Target, a DUF433 domain-containing protein: MIELTVKVLEFNCLCMVDVVVDEDVRHGKPIIEGTRVTVEEVLGMLEAGMEFDEIKSEYGVEKEGVQAAVRYASSFMKGEKTGSLA

Starting antibody Fv: VH: EVQLVESGGGLVQPGRSLRLSCTASGFHFRFRDMSWVRQAPGKGLEWVAEIEPPDDPDHTEYAESVKGRFTISRDDSKSIVYLQMNSLRTEDTALYYCTRDPDRYHRSDKDFNHQLDVWGKGTTVTVSS VL: DIQMTQSPSSVSASVGDRVTITCRASQSIRSAVNWYQQKPGKAPKLLIYAASKLQSGVPSRFSGSGSGTDFTLTISSLQPEDFASYFCQQGDDEPLTFGGGTKVEME

The predicted pose of the binder on its target:
């Protein structure tokens, strides 16, 4: 029981990719962890119609990193929508 | 097909200005680093400038020999990289190549390997009195 | 600035010969060296990147090796189309710098 729970949590942690800010990389813009690619760039690649395979092979951003960029942008948008209590 | 086409070269007197253009096609230009490299007649290759996206002075680097006189810029909507060359000198006489840097980073490695995988045919700049 | 010292400046060789060109960096650049071929009146063409990786479309007779400060480009069996000039370039740090070139010419 406990051993299976630990293995599931470790697997999920290893699959998670985060958005990070490093003041010394890309002028402090939000980047995909483990890359030099910004969130803005990933969103632009999707806008340009790039598939996950192309983003990975050409820019080194895994599918999980693309998802992290989308989640980061989505959380930004949620703040605007949640404010309509009036 | 990936292509880079330079234009804007010519014969000018010292102290004058020229603007070179490089039109890119066949790839997603707005996500690629671009550079200029020059080659004086019968000489080797000299890196001149580079620009990473977006078009921002903080995203540029220059050779010491051109710093303060040359400005690299880009128009990502038109897929064009520019080199504005002011206060031209006779030693700026060269064939100017537009080049693409694929910017291949290893995620776990701090080493960057700036490589130039696509080259245009060049445009000639002659600075002579 | 990182100086790239390339040798020899020229090589006279025949078709089928093994040709070796070397570059030495003035400081460690790990594996950040690239090799280019340039034929008269043409733009340089990338052959090898990151010391040993073959660019797409480049024949397997071209190979690269080395790390740190000493790097080698090898043409295992020279072909008629390989008579050209070759340049190394360090990509570790700006300013990017090139070796002085090696002209490979028919004996």
């Amino acid at each position: 029981m406990i051993e299976l729970t630990v293995k599931v949590l470790e697997f999920n942690c290893l699959c998670m990719v985060d958005v990070v800010v490093d003041e010394d990389v890309r002028h402090g813009k939000p980047i995909i962890e483990g890359t030099r690619v910004t969130v803005e760039e990933v969103l632009g690649m999707l806008e340009a119609g790039m598939e996950f395979d192309e983003i990975k092979s050409e820019y080194g951003v895994e599918k999980e990193g693309v998802q992290a960029a989308v989640r980061y942008a989505s959380s930004f948008m949620k703040g605007e929508k949640t404010g309509s209590l009036a | 097909e990936v292509q880079l086409v330079e234009s804007g070269g010519g014969l000018v007197q010292p102290g004058r200005s020229l603007r070179l253009s490089c039109t890119a096609s066949g790839f997603h230009f707005r996500f690629r680093d671009m550079s200029w490299v020059r080659q004086a007649p019968g000489k080797g290759l000299e890196w001149v400038a580079e620009i990473e996206p977006p078009d921002d002075p903080d995203h540029t680097e220059y050779a010491e020999s051109v710093k303060g006189r040359f400005t690299i810029s880009r128009d990502d909507s038109k897929s064009i990289v520019y080199l504005q060359m002011n206060s031209l000198r006779t030693e700026d006489t060269a064939l100017y190549y537009c080049t693409r840097d694929p910017d291949r980073y290893h995620r776990s490695d701090k080493d960057f390997n700036h490589q130039l995988d696509v080259w245009g045919k060049g445009t000639t700049v002659t600075v002579s009195s | 600035d990182i100086q790239m010292t390339q040798s020899p400046s020229s090589v006279s060789a025949s078709v089928g010969d093994r040709v070796t060109i070397t570059c030495r960096a003035s400081q460690s650049i790990r594996s950040a060296v690239n090799w280019y071929q340039q034929k008269p009146g043409k733009a340089p063409k990338l052959l090898i990147y990151a010391a040993s990786k073959l660019q797409s479309g480049v024949p397997s007779r071209f190979s690269g090796s080395g790390s740190g400060t000493d790097f080698t480009l090898t043409i295992s069996s020279l072909q008629p189309e390989d008579f050209a000039s070759y340049f190394c370039q360090q990509g570790d740090d700006e300013p990017l710098t090139f070796g002085g070139g090696t002209k490979v010419e028919m004996e």

The site combines a helical surface of the target (E41, G44, M45, E47, A48, E54, E58 and Y59) with loop residues that include R26, H27, K29, G34, T35, R36 and M50. In the starting design, CDR-H1 lies against the helical surface, CDR-H2 meets target R26, H27 and R36, and CDR-H3 touches target R36 and G60. VL makes no steady contact. Binder residues carry their chain name, and numbering is sequential along each chain rather than by an antibody scheme.

All structures are computed, and the outcomes reflect predicted interface scores, not measured affinities. Each variant is made from, and compared with, the best design so far, called the template.

The first variant carries VH H59L, at a CDR-H2 histidine that rests against target H27. It ranks about level with the template and is not kept. Leucine lies against the same residue, and VH H28 gains a hydrogen bond to target E54. Simple packing appears to serve here without the imidazole ring.

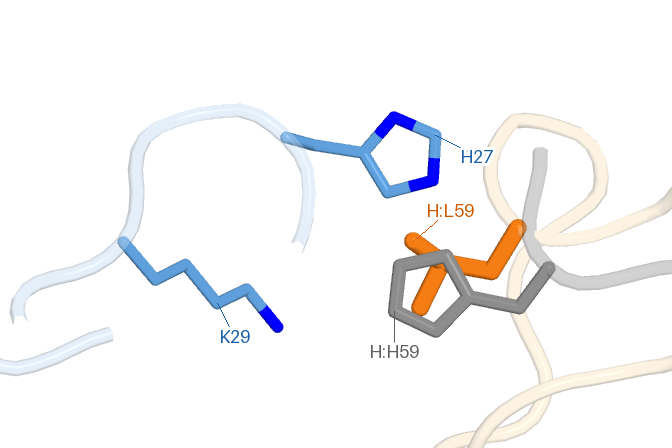
VH H59L beside target H27 and K29, with the old side chain in gray, the new one in orange and target residues in blue. Each close-up shows one of several predicted models, with close polar atoms joined by dashes; the text goes by what most predictions agree on, which may be fewer bonds.

VH D58P replaces a CDR-H2 aspartate whose backbone hydrogen-bonds to target H27. The variant ranks better and becomes the template. Proline has no lasting contact with the target, but nearby VH D55 now forms a salt bridge with target K29. The benefit may be indirect, with proline favoring a loop shape that brings those charges together.

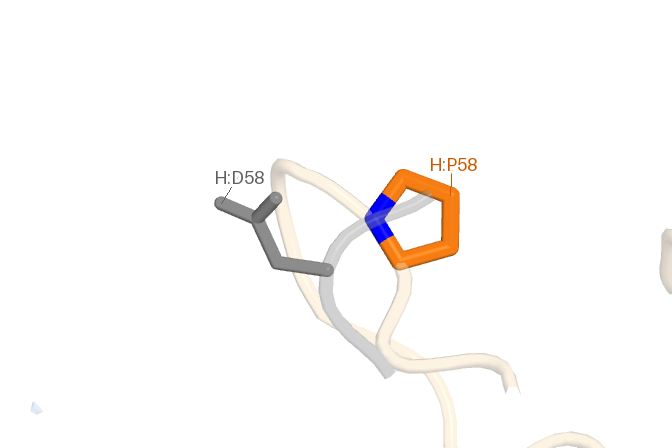
VH D58P, with the old binder overlaid on the new pose and no target residue near enough to be drawn.

In CDR-H3, VH F112Y adds a hydroxyl to a ring that packs against target R36. The score is essentially unchanged, and phenylalanine stays. Tyrosine makes the same contact, which suggests that the ring does the work and the hydroxyl adds little.

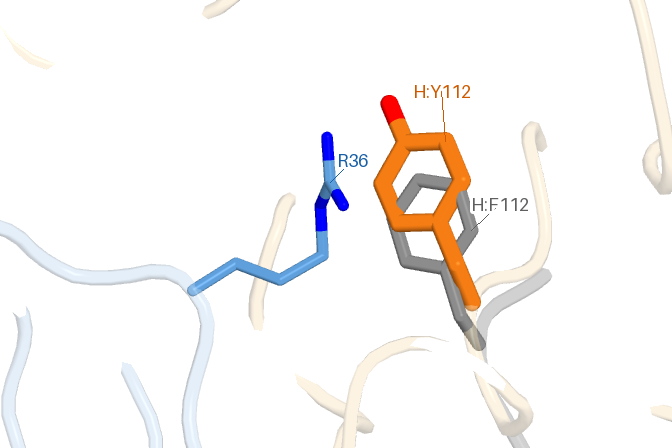
VH F112Y beside target R36.

VH D103Y changes a CDR-H3 aspartate that has no steady partner on the target. By the score this variant is far superior, and the swap joins VH D58P in the template. The tyrosine packs against target R36. An aromatic face suits the flat, positively charged end of arginine, and this new contact probably accounts for the gain.

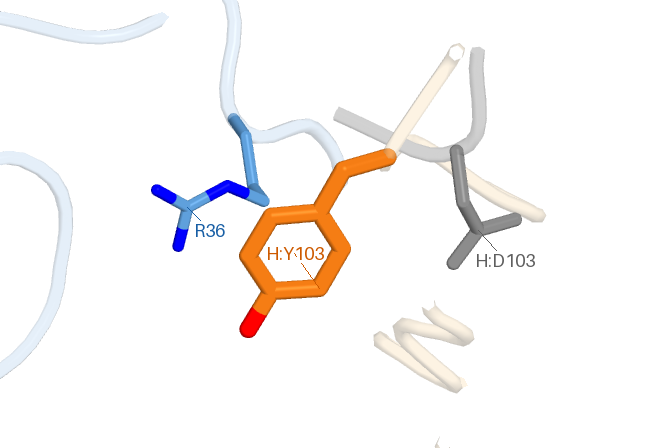
VH D103Y beside target R36.

VH F31W enlarges a CDR-H1 ring seated among target E41, G44, M45, M50 and Y59. It ranks worse and is set aside. Tryptophan keeps those neighbors and reaches target A48, while VH F112 picks up target V25, but VH R30 loses its hydrogen bond to the backbone of target G44. The larger ring may shift CDR-H1 on this largely nonpolar patch.

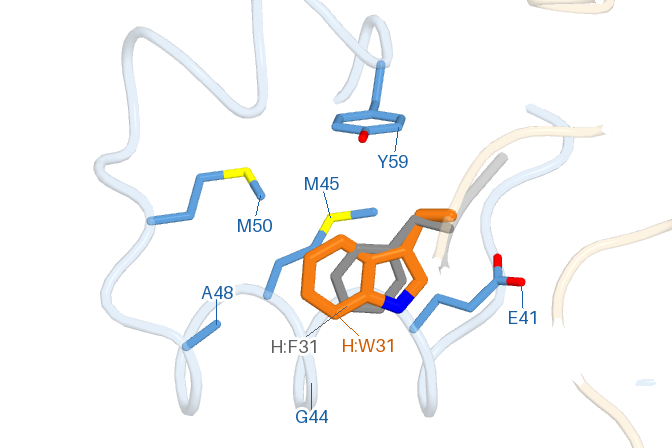
VH F31W among target E41, G44, M45, A48, M50 and Y59.

The swap VH R104T removes a CDR-H3 arginine that makes no persistent target contact. The ranking hardly moves, so the template stands. Threonine also finds no partner, implying that neither the length nor the charge of this side chain matters much.

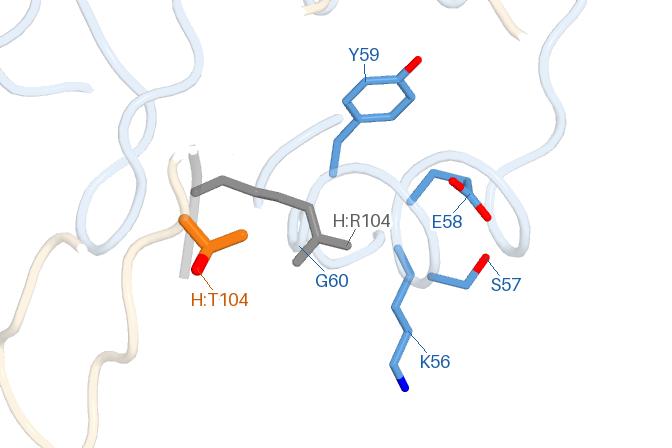
VH R104T with target residues K56 to G60.

VH R104P puts proline in place of the same unengaged arginine. The result is far inferior by the score. Proline only grazes target R36, and VH H28 gains a hydrogen bond to target E54, neither of which explains the drop. Since threonine is tolerated, the likely cause is proline's constraint on the backbone immediately beside VH Y103.

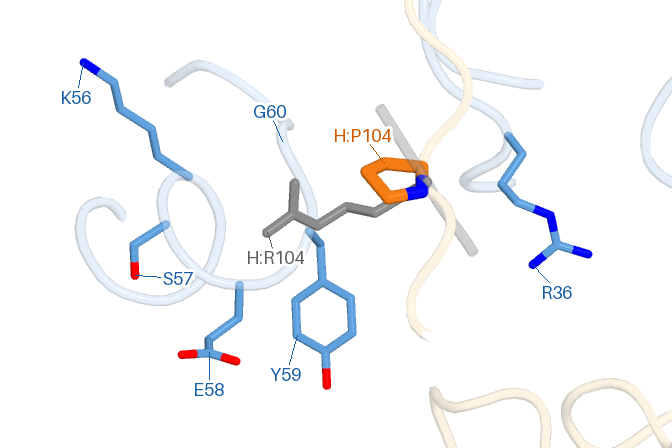
VH R104P with target R36 and residues K56 to G60.

VH R32S shortens a CDR-H1 arginine that forms a salt bridge with target E58, hydrogen-bonds to that residue's backbone and lies against target Y59. This variant ranks far worse. Serine holds no steady contact, presumably because it is too short to reach. New contacts from VH H28 to target E54 and from VH F112 to target G34 do not make up the loss.

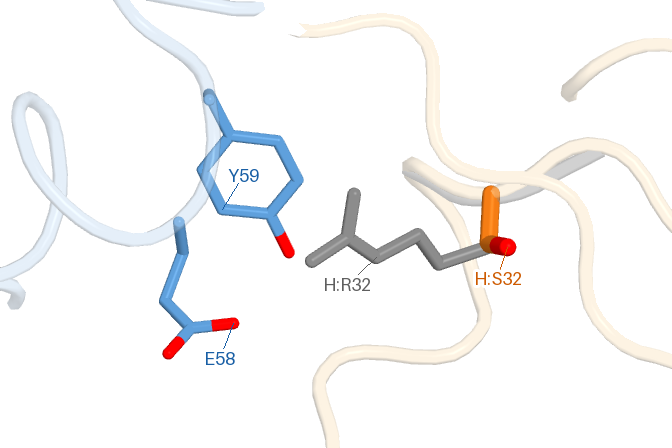
VH R32S with target E58 and Y59.

VH R32K keeps the positive charge at the position that engages target E58 and Y59. It too ranks far below the template. Lysine retains the salt bridge and the packing but lacks the hydrogen bond to the backbone of target E58; elsewhere, VH H28 bonds to target E54 and VH P53 packs against target E41. Charge alone seems insufficient, whereas arginine's branched guanidinium group can serve side chain and backbone together.

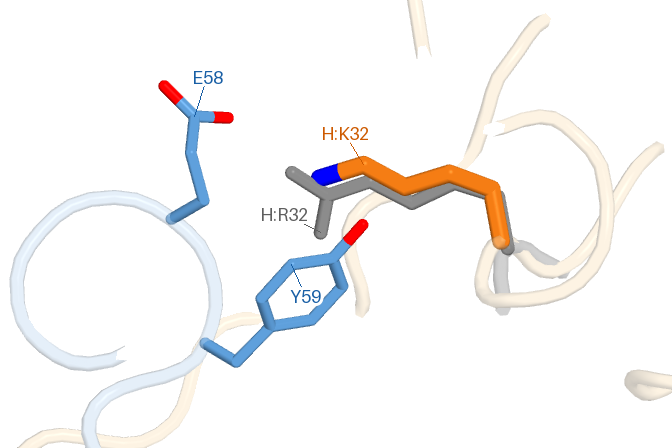
VH R32K with target E58 and Y59.

In CDR-H2, VH P53A replaces a proline that, in the current template, only brushes target R26 and E41. The variant is far inferior by the score. Alanine makes the same faint contacts, so these offer no explanation. Proline may instead hold the loop in a shape that positions its neighbor VH E52 for salt bridges with target R26 and R36.

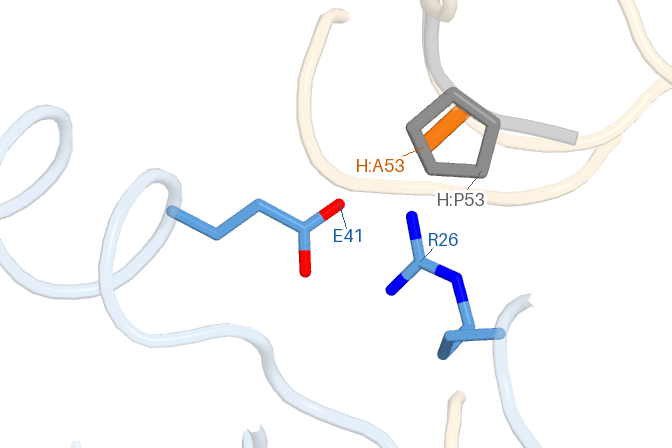
VH P53A with target R26 and E41.

VH P53Q places a longer, polar side chain at this point of light contact with target R26 and E41. Again the ranking is far worse. Glutamine packs against target E41 and hydrogen-bonds to it, yet these additions apparently cannot replace the conformational role of proline.

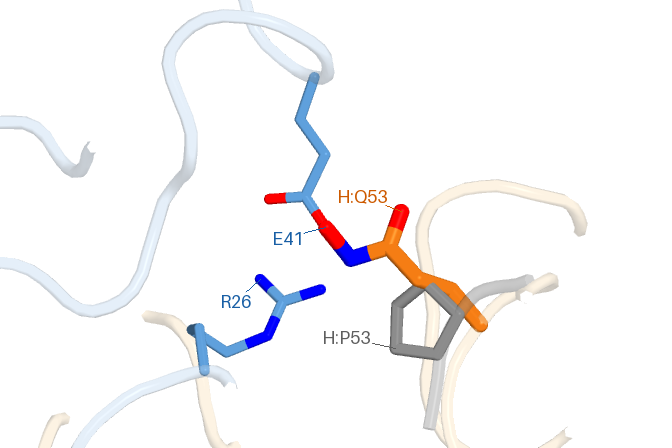
VH P53Q with target R26 and E41.

VH R32Y exchanges the arginine on target E58 and Y59 for an aromatic residue. It ranks far worse than the template. Tyrosine still lies against target Y59 but no longer engages target E58. In addition, VH E52 loses its salt bridges with target R26 and R36 while settling against target H27, and VH F112 leaves target T35. The ring seems both to miss the polar role of arginine and to disturb the wider interface.

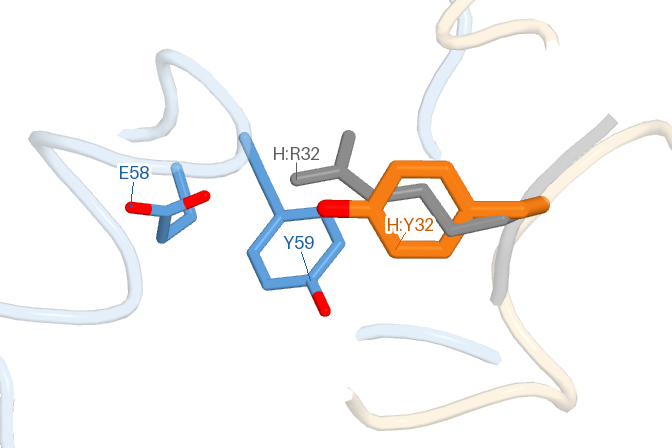
VH R32Y with target E58 and Y59.

With VH R32P, proline takes over from the arginine that bonds to target E58 and rests on target Y59. The score puts this variant far behind. Proline keeps none of those contacts, and as with serine their loss is a plausible cause, although backbone strain may contribute.

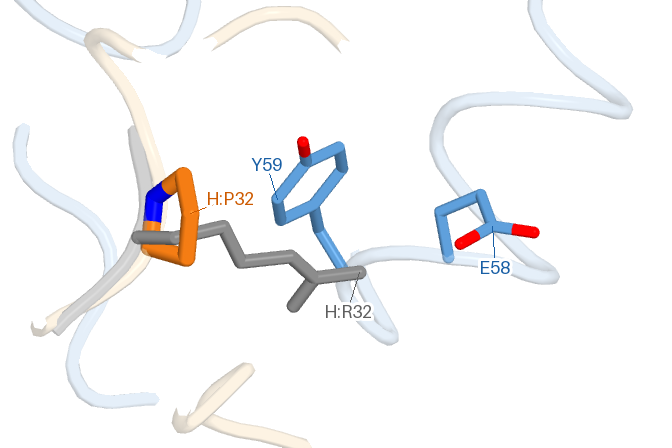
VH R32P with target E58 and Y59.

VH Y103N substitutes a small amide for the CDR-H3 ring lying against target R36. The variant ranks far worse, and tyrosine is retained. Asparagine hydrogen-bonds to target R36 without packing against it, and VH P53 gains packing on target E41. A polar link appears to be a poor substitute for a broad ring face.

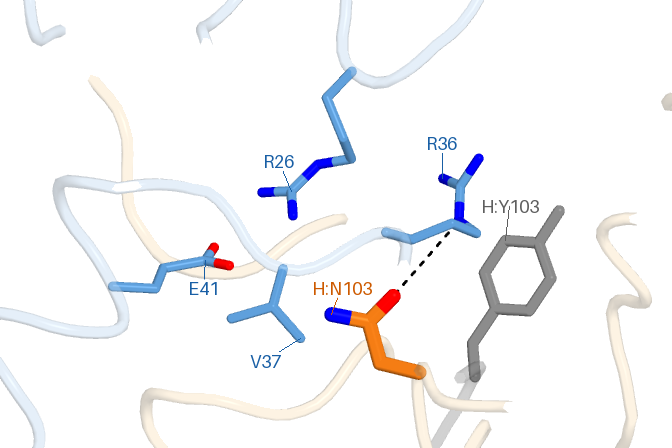
VH Y103N with target R26, R36, V37 and E41.

VH F31M puts a flexible, nonpolar chain where phenylalanine meets target E41, G44, M45, M50 and Y59. By the score it is far inferior. Methionine touches the same residues, but the hydrogen bond from VH R30 to target G44 and the salt bridge from VH E52 to target R36 disappear, and VH F112 trades target T35 for V25. The rigid phenyl ring may be needed to keep the surrounding contacts aligned.

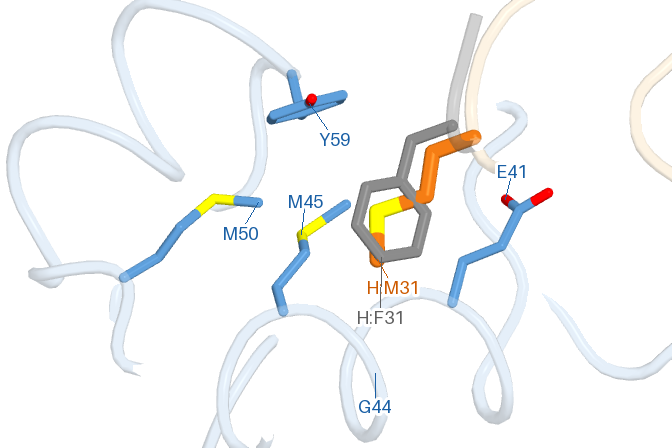
VH F31M among target E41, G44, M45, M50 and Y59.

VH Y103H brings a smaller ring to the position that packs against target R36. It ranks on a par with the template, which keeps tyrosine. Histidine preserves the packing and adds a hydrogen bond to the same arginine. Taken with aspartate and asparagine, this points to the aromatic ring as the useful feature.

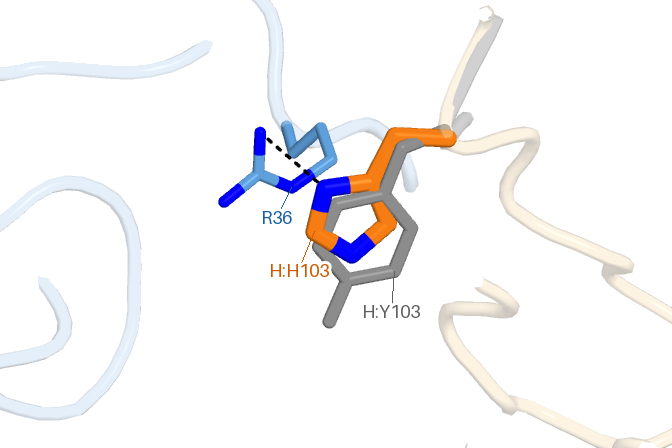
VH Y103H beside target R36.

VH F31V introduces a short, branched side chain in place of the ring among target E41, G44, M45, M50 and Y59. This variant ranks far worse. Valine no longer reaches target G44 or M50, VH R30 loses its bond to target G44, and VH E52 loses its salt bridge with target R26. A backbone hydrogen bond from VH H28 to target Y59 and packing of VH P53 on target R26 appear, but valine probably leaves too much of the patch unfilled.

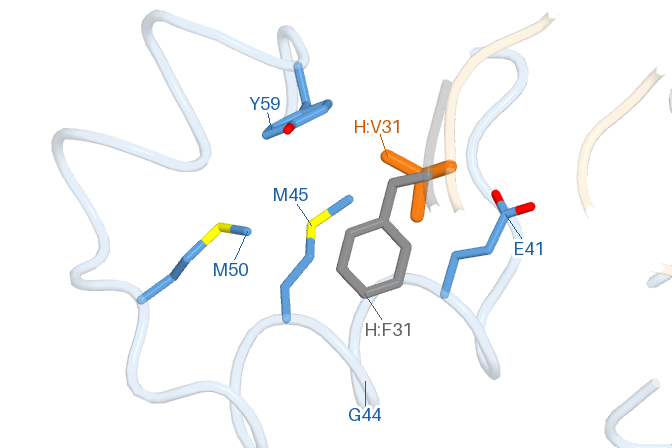
VH F31V among target E41, G44, M45, M50 and Y59.

The best design overall carries VH D58P and VH D103Y. It ranks far better than the starting design, and its interface is predicted with confidence.

Final design: VH: EVQLVESGGGLVQPGRSLRLSCTASGFHFRFRDMSWVRQAPGKGLEWVAEIEPPDDPPHTEYAESVKGRFTISRDDSKSIVYLQMNSLRTEDTALYYCTRDPYRYHRSDKDFNHQLDVWGKGTTVTVSS VL: DIQMTQSPSSVSASVGDRVTITCRASQSIRSAVNWYQQKPGKAPKLLIYAASKLQSGVPSRFSGSGSGTDFTLTISSLQPEDFASYFCQQGDDEPLTFGGGTKVEME

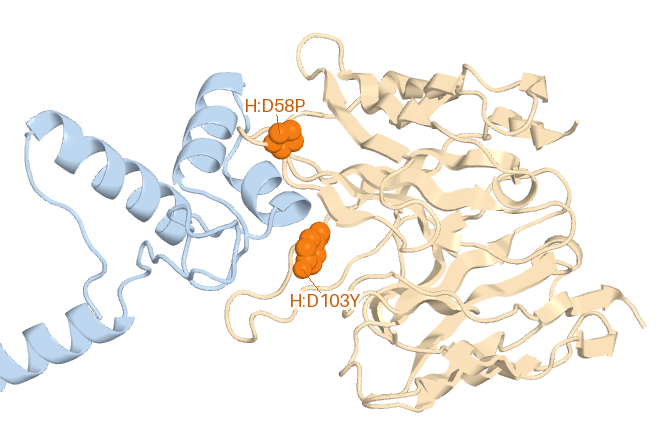
The whole final complex, with the target in pale blue, the binder in pale orange and the side chains changed by VH D58P and VH D103Y as orange spheres.

On the helical surface of this target, the predictions favor phenylalanine at VH 31, fitted against target G44, M45, M50 and Y59, and arginine at VH 32, engaging both the side chain and the backbone of target E58. At target R36 they favor an aromatic ring at VH 103, either tyrosine or histidine, alongside phenylalanine or tyrosine at VH 112. Modelled salt bridges from VH R30 to target E47, VH E52 to target R26 and R36, and VH D55 to target K29 surround these contacts, although no swap tests them directly.

Loop shape also seems to count: proline is preferred at VH 53 and VH 58 despite little or no direct contact, while leucine at VH 59 and threonine at VH 104 make little difference. The predictions disfavor proline at VH 104, a larger, smaller or more flexible side chain at VH 31, small polar residues at VH 103, and every tested replacement of VH R32, including lysine.